Side-chain swaps in a nanobody against a VOC domain-containing protein

The target is a VOC domain-containing protein: MTAPAYNTMAWFQVGTDDPDAARRFYGRLFGWSFAADPGGDGRYDLVSYPGAELPSGGVFDTGGREPGHAIFCVVVEDVAAICAETELAGGQVVVPPTTRPSGLVFADLRDPAGNLFGVFSPPPAP

The starting nanobody, numbered sequentially like the target: EVQLVESGGGLVQAGGSLRLSCVASGIISVLNLMAWYRQPPGNERDWVATIYMNLLFYADSVKGRFTVSRDNAKNTLYLQMNSLEPEDTATYYCWDEKREIWGQGTLVTVSS

Predicted complex (target, then binder):
């Protein structure tokens, strides 16, 4: 039980049109385990590392509607500040800062080579 | 549709501990942000703690004393409250961000 380490990967996602093959592959290589997200649209498996009590990422069934991907999401203190720095550093803001009802803010970014990744910040206190 | 039911509140002396539960009547995704809030008598509702995926966040007033956790198999969110103080007296509510619903609350009274 720990506070988040800001500027670290808090979540990852593997997008694939063949989730069964992905589960077999990563399970064989790394011993990862998989369970359907109980919130259940049937398209998302949670990934847990060996010995871990909580999942750290997911396998998303793209349904062939988008390219396969492996992306990460970084927890940061201030998403808007990171977005401004991204533009200055040669990256691109793909989905601008969006605030959820909880106050959690997220954005989707590309690095200078065009790799997509996400950022989010914890909800602010009211 | 989905309902949240808090339990575990009661009367406790200062320095004591309580564990609150919030049971959802339907399935709650790990990707769904869940939170605890509290409303002291005669005051506005204050944020207490949030759990999102494997990340935990706490209000400064409870950090180090309260712990939020969840049991996905039971659709249950927990709040372990230690070193309770009279200022912790409040009705405690569970909140589901995705559905924007609240539980009915459970009263915690901390006596001196």
């Amino acid at each position: 039980m720990t506070a988040p380490a800001y500027n670290t990967m808090a979540w990852f996602q593997v997008g694939t049109d063949d989730p069964d093959a992905a589960r077999r592959f990563y399970g064989r290589l790394f011993g990862w385990s998989f369970a359907a997200d109980p919130g259940g649209d049937g398209r998302y498996d949670l990934v847990s590392y060996p010995g871990a009590e909580l999942p750290s990422g997911g396998v998303f069934d793209t349904g062939g509607r988008e390219p396969g991907h492996a992306i990460f999401c970084v927890v940061v203190e201030d998403v808007a500040a990171i977005c401004a720095e991204t533009e200055l550093a040669g990256g691109q803001v793909v989905v601008p800062p969006t605030t959820r009802p909880s106050g959690l803010v997220f954005a989707d970014l590309r690095d200078p080579a065009g790799n997509l990744f996400g950022v989010f910040s914890p909800p602010p206190a009211p | 549709e989905v309902q949240l039911v808090e339990s575990g509140g009661g009367l406790v002396q200062a320095g004591g501990s309580l564990r609150l539960s919030c049971v959802a009547s339907g399935i709650i995704s790990v990707l769904n942000l869940m939170a605890w809030y509290r409303q002291p008598p005669g005051n506005e509702r204050d944020w207490v703690a949030t759990i999102y995926m494997n990340l935990l966040f706490y209000a400064d007033s409870v950090k180090g004393r309260f712990t939020v956790s969840r049991d996905n198999a039971k659709n249950t969110l927990y709040l372990q409250m230690n070193s309770l103080e009279p200022e912790d007296t409040a009705t405690y509510y569970c909140w589901d961000e995705k559905r924007e619903i609240w539980g009915q609350g459970t009263l915690v009274t901390v006596s001196s």

Every structure here, and every rise or fall in binding, is a computational estimate rather than a measurement.

Would M to F at position 53 make this binder worse or better at binding the target? Much worse, by prediction. The binder's M53, in CDR2, rests against the target's W11 and F120, but the mutant cannot be placed reliably. A rigid ring may not fit where a flexible chain does.

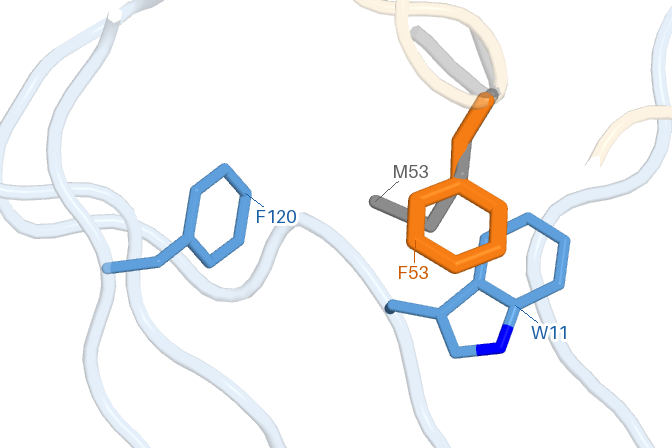
M to F at position 53, overlaid on the parent's pose near W11 and F120, with the old side chain gray, the new one orange and target residues blue. Throughout, dashed lines are the polar contacts of just the one model drawn; the text follows the consensus of the predictions, so the two can differ.

What's the verdict on Y to R at position 52 with L to V at position 56, both in CDR2? Very unfavourable, with far weaker predicted binding. The parent's Y52 hydrogen-bonds to the target's R100 and lies against its L104 and F120, while binder L56 touches target M1. No dependable pose emerges. Arginine might repel R100, though neither swap is tested alone.

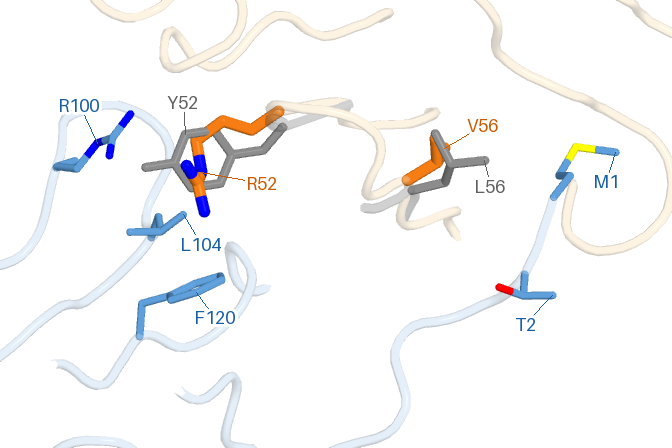
Y to R at position 52 and L to V at 56, overlaid on the parent's pose near target M1, R100, L104 and F120.

Would a mutant with N to L at position 54 and F to L at position 57 be preferred over the parent sequence? No, the parent is predicted to bind far better. In CDR2, N54 meets the target's L54 and hydrogen-bonds to its P55 backbone, and F57 contacts target P4, P122 and P123. The mutant gives up both an amide and a ring, and its placement is uncertain.

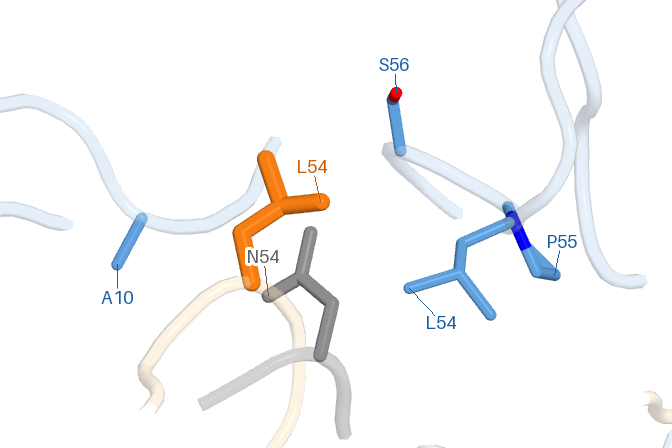
N to L at position 54, near target A10, L54, P55 and S56.

Do Y to G at position 58 and E to L at position 97 hurt or help? They greatly hurt predicted binding, leaving no trustworthy pose. The binder's Y58 only grazes target M1, but E97, in CDR3, forms a salt bridge with target R100 and hydrogen bonds with S102. Leucine can form neither through its side chain, a plausible cause, although glycine could also loosen CDR2.

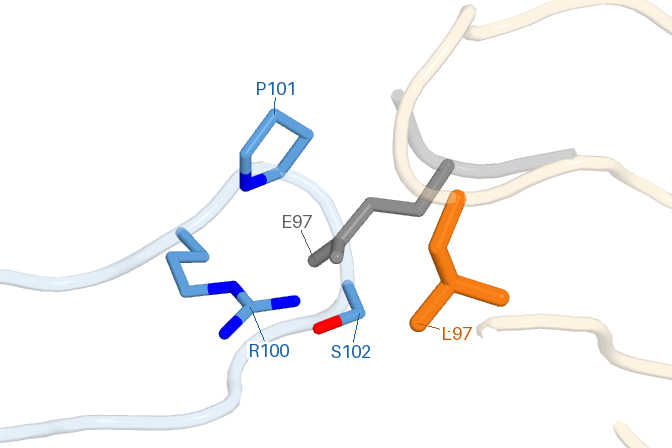
E to L at position 97, overlaid on the parent's pose near target R100, P101 and S102.

What about L to Y at position 56? Favourable: predicted binding improves, and this mutant becomes the parent sequence. Where leucine leaned on the target's M1, tyrosine merely brushes its T2, P4 and L54, which hardly explains the gain. Changes elsewhere may matter more. Binder V30 and L31 reach target P55 and L46 respectively, and binder K98 hydrogen-bonds to the target's G39 backbone, though N54 loses its own hydrogen bond.

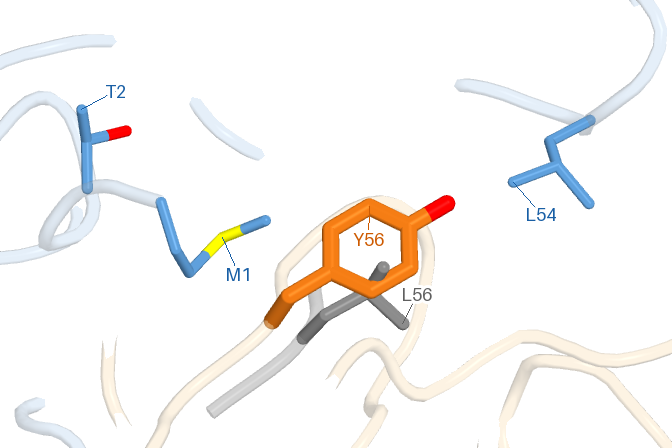
L to Y at position 56, near target M1, T2 and L54.

Is the parent sequence or a mutant with I to L at position 27 and S to G at position 29 preferred? The parent, by a wide predicted margin. Both CDR1 residues touch the target's P38, and S29 hydrogen-bonds to its D37. The mutant finds no convincing pose, perhaps because glycine removes the hydroxyl and makes the loop floppier, though the swaps cannot be separated.

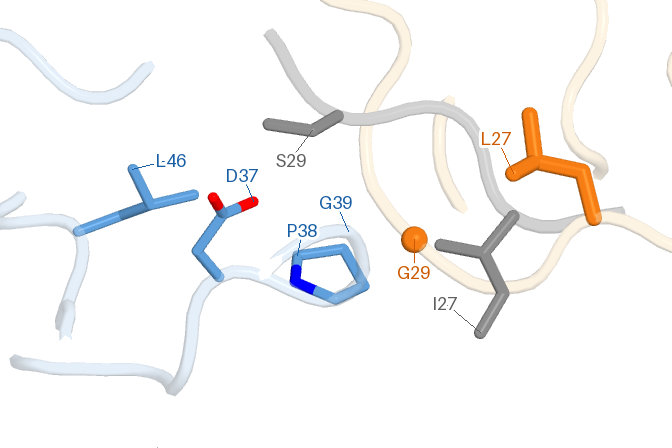
I to L at position 27 and S to G at 29, overlaid on the parent's pose near target D37, P38, G39 and L46.

Would F to M at position 57 weaken or strengthen binding? It weakens it sharply in the model. Methionine keeps the target's P4 and P122 but lets go of P123, and binder K98 loses its hydrogen bond. Proline rings often stack well on aromatic faces, which a slender chain probably cannot imitate.

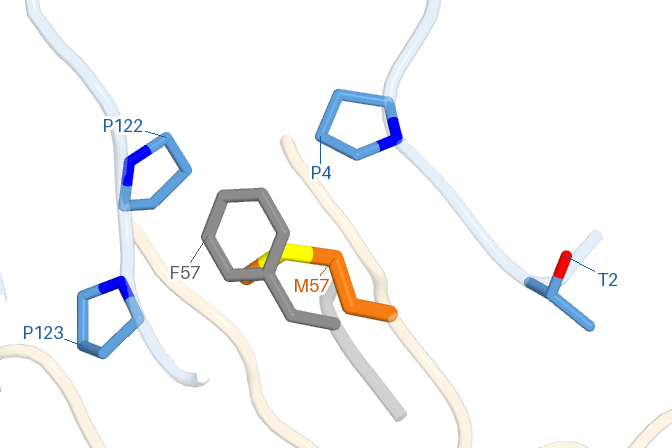
F to M at position 57, near target T2, P4, P122 and P123.

And the verdict on F to Y at position 57? Strongly unfavourable for predicted binding. Phenylalanine sits among the target's P4, P122 and P123, whereas the tyrosine mutant has no reliable pose. The only addition is a hydroxyl, so this nonpolar spot may lack the room or a partner for it.

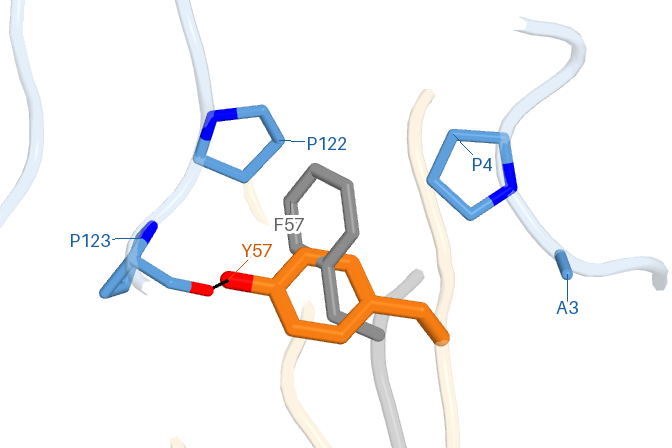
F to Y at position 57, near target A3, P4, P122 and P123.

Would I to L at position 27 with L to Y at position 31 beat the parent sequence? No, the parent's computed binding is far better. In CDR1, I27 touches target P38, and L31 nestles against target W11, Y44 and L46. The mutant cannot be positioned with confidence. Tyrosine may crowd that patch, but leucine at 27 has now appeared in both unplaceable CDR1 mutants and could share the blame.

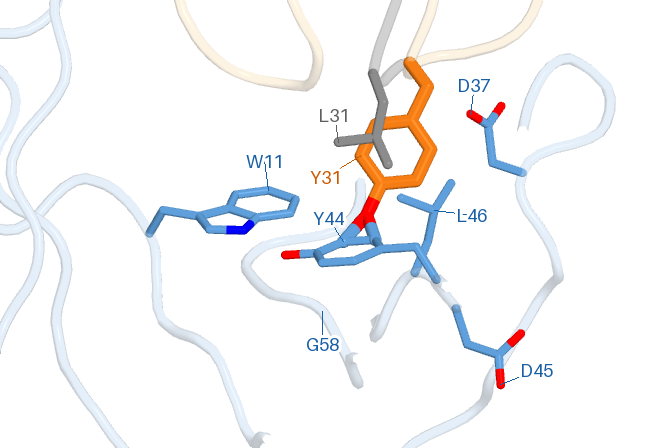
L to Y at position 31, near target W11, D37, Y44 and L46.

Does M to W at position 53 make the binder worse or better? Much worse, as modelled. Methionine's fit against the target's W11 and F120 again gives way to an uncertain pose. Together with the phenylalanine result, this suggests a space too tight for rings.

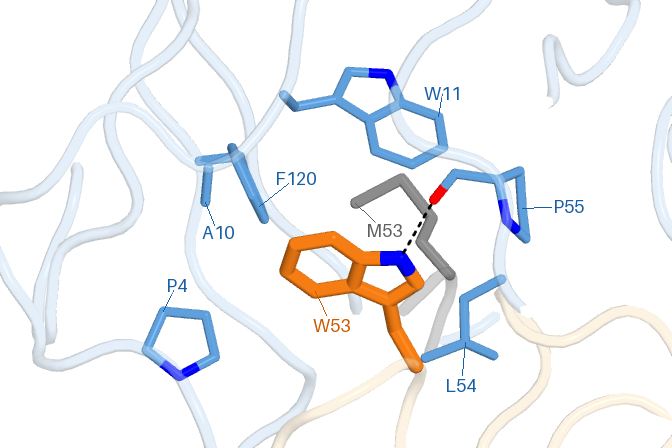
M to W at position 53, near target A10, W11 and F120.

What's the verdict on I to Y at position 27 with T to M at position 50? Favourable, with stronger predicted binding, so both swaps join the parent sequence. Y27 keeps isoleucine's contact with target P38. In CDR2, M50 retains threonine's contact with target P123 and extends to S102, presumably through its greater length. Binder D46 and A59 also pick up target P126, while L55 and F57 lose target A10 and P123 respectively. Credit belongs to the pair.

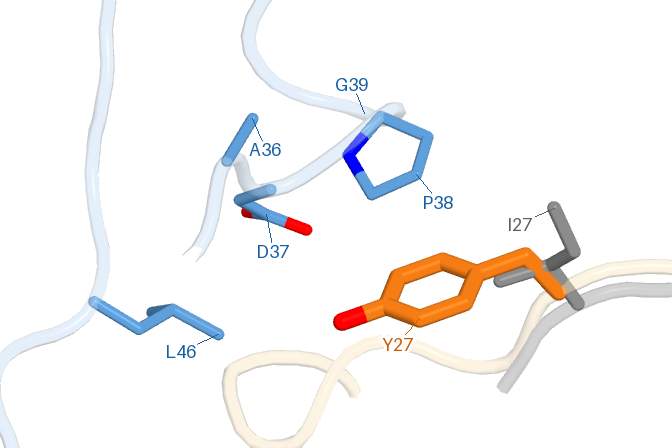
I to Y at position 27, near target D37, P38, G39 and L46.

Would L to A at position 31 plus N to I at position 54 be preferred? No, the parent sequence is expected to bind much better. Isoleucine touches the target's L54 as asparagine does, but alanine loses leucine's hold on target W11 and Y44 and scarcely reaches L46. Binder M53 also slips off target F120. The lost hydrophobic packing is a likely cause, though not an isolated one.

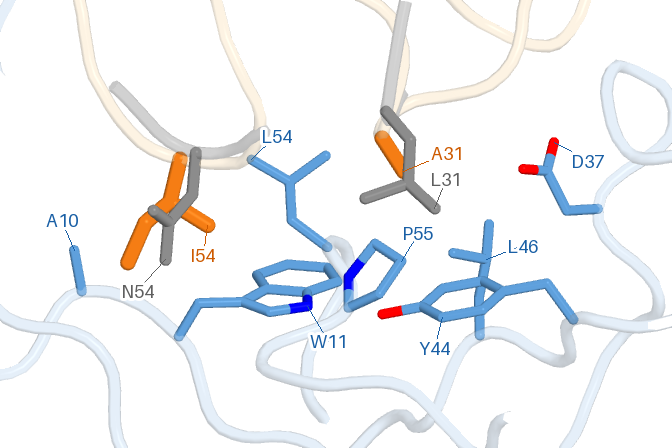
L to A at position 31 and N to I at 54, near target W11, Y44, L46 and L54.

Would S to T at position 29 and F to Y at position 57 lower or raise affinity? They lower it steeply in the prediction. T29 preserves the hydrogen bond to target D37 and adds contact with P38 and L46. Y57 keeps target P4 and P122 but loses L104, which phenylalanine reaches in this parent, and binder Y52 loses target F120. Tyrosine at 57 is the likelier culprit, given its earlier result alone.

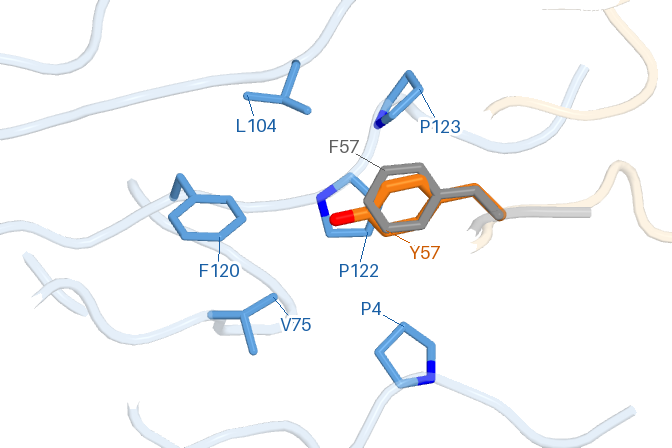
F to Y at position 57, near target P4, L104, F120 and P122.

How does N to Y at position 54 fare? Favourably: computed binding improves, and the swap enters the parent sequence. Asparagine here touches only the target's L54, while tyrosine spans its W11, L54 and P55. Binder V30 shifts from target P55 to W11 as well. The broad ring probably covers this hydrophobic surface more fully than a small amide can.

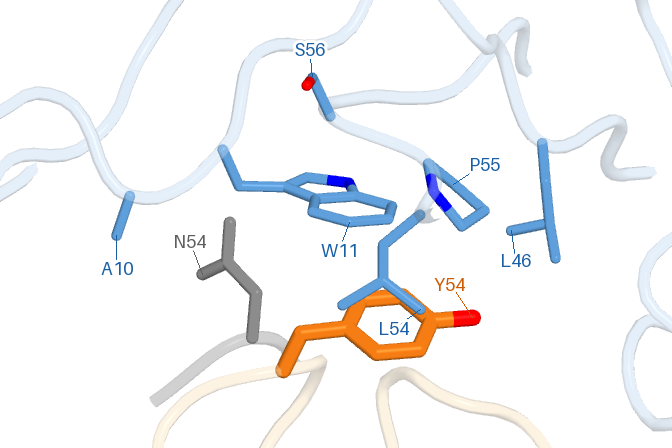
N to Y at position 54, near target W11, L54 and P55.

Would a mutant with S to Y at position 29 and Y to F at position 56 win over the parent sequence? No, the parent is predicted to bind better. Y29 lies along the target's G39 and G40 but forfeits serine's hydrogen bond to D37. F56 trades tyrosine's contact, now with target M1, for a faint touch on T2 and P4. Either loss could contribute.

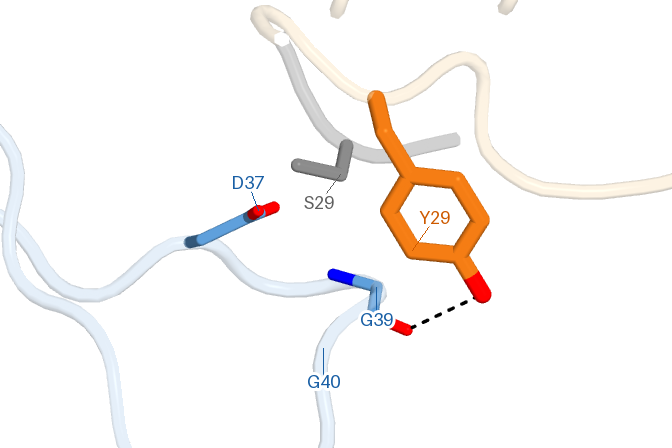
S to Y at position 29, near target D37, G39 and G40.

Is the binder worse or better with M to R at position 53? Worse, according to the model. Arginine keeps the target's W11 but loses F120, and binder V30 leaves W11. Unlike the rings, this flexible chain still yields a pose, but its charge probably suits the nonpolar site poorly.

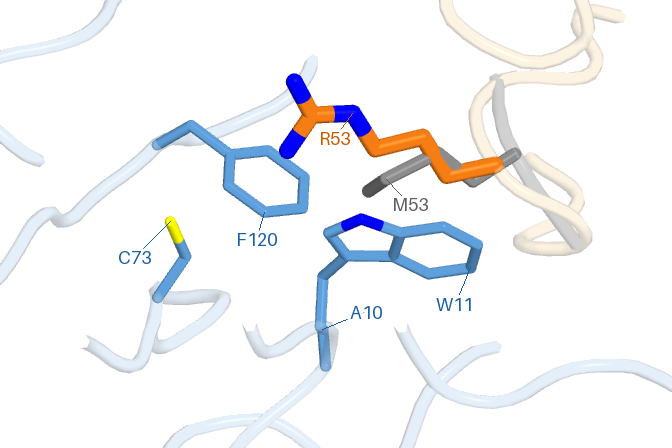
M to R at position 53, near target A10, W11, C73 and F120.

What's the verdict on Y to P at position 56 with F to W at position 57? Favourable: predicted binding improves, and both swaps are kept. Proline gives up the target's M1 and makes no lasting contact, though it may stiffen CDR2. W57 holds target P4 and P122, as phenylalanine does, and also engages L104 and F120. Framework N72 gains a hydrogen bond to target D37. The larger ring plausibly fills the site better, but it is not tested without proline.

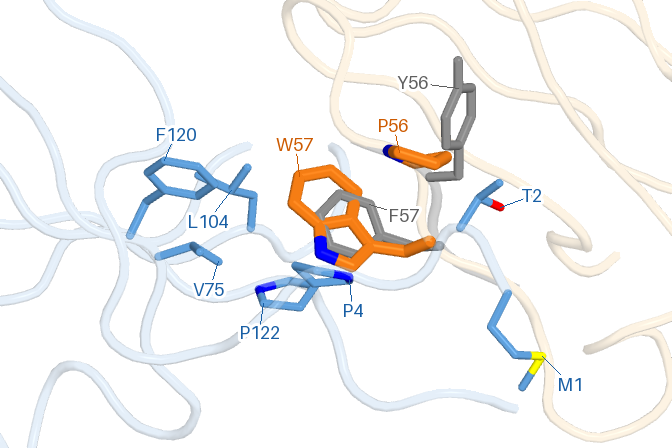
Y to P at position 56 and F to W at 57, near target M1, P4, L104, F120 and P122.

This mutant is the best overall. It differs from the start by Y27, M50, Y54, P56 and W57, has a confidently modelled interface, and is predicted to bind far better.

Its sequence is: EVQLVESGGGLVQAGGSLRLSCVASGYISVLNLMAWYRQPPGNERDWVAMIYMYLPWYADSVKGRFTVSRDNAKNTLYLQMNSLEPEDTATYYCWDEKREIWGQGTLVTVSS

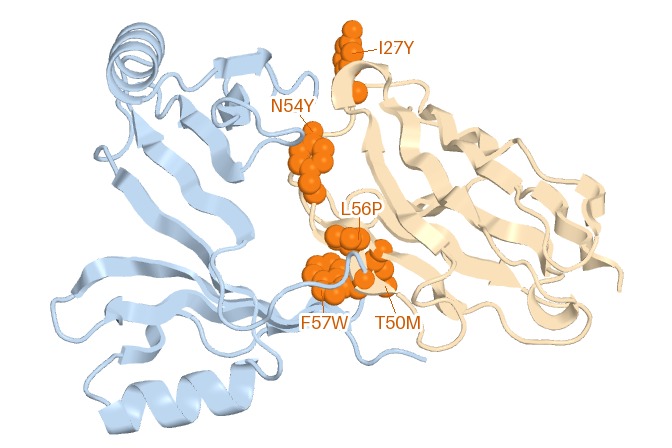
The whole final complex, with the target pale blue, the binder pale orange and side chains that differ from the start as orange spheres.

So what does this target want? The predictions favor a hydrophobic centre built mostly from CDR2. Around the target's W11, that means medium-sized leucine at binder position 31, flexible methionine at 53 and a broad tyrosine at 54. Around the target's L104 and F120, it means tyrosine at 52 and a large aromatic without a hydroxyl at 57. Position 56 needs no steady contact, and tyrosine at 27 and methionine at 50 are favored as a pair.

The predictions also favor keeping the polar anchors: a small hydroxyl at binder position 29 for target D37, and glutamate at 97 for target R100 and S102. Avoid rings or arginine at 53, and methionine or tyrosine at 57. Swaps at 29, 31, 52 and 97, and leucine at 27, also look risky, though that evidence comes only from double mutants.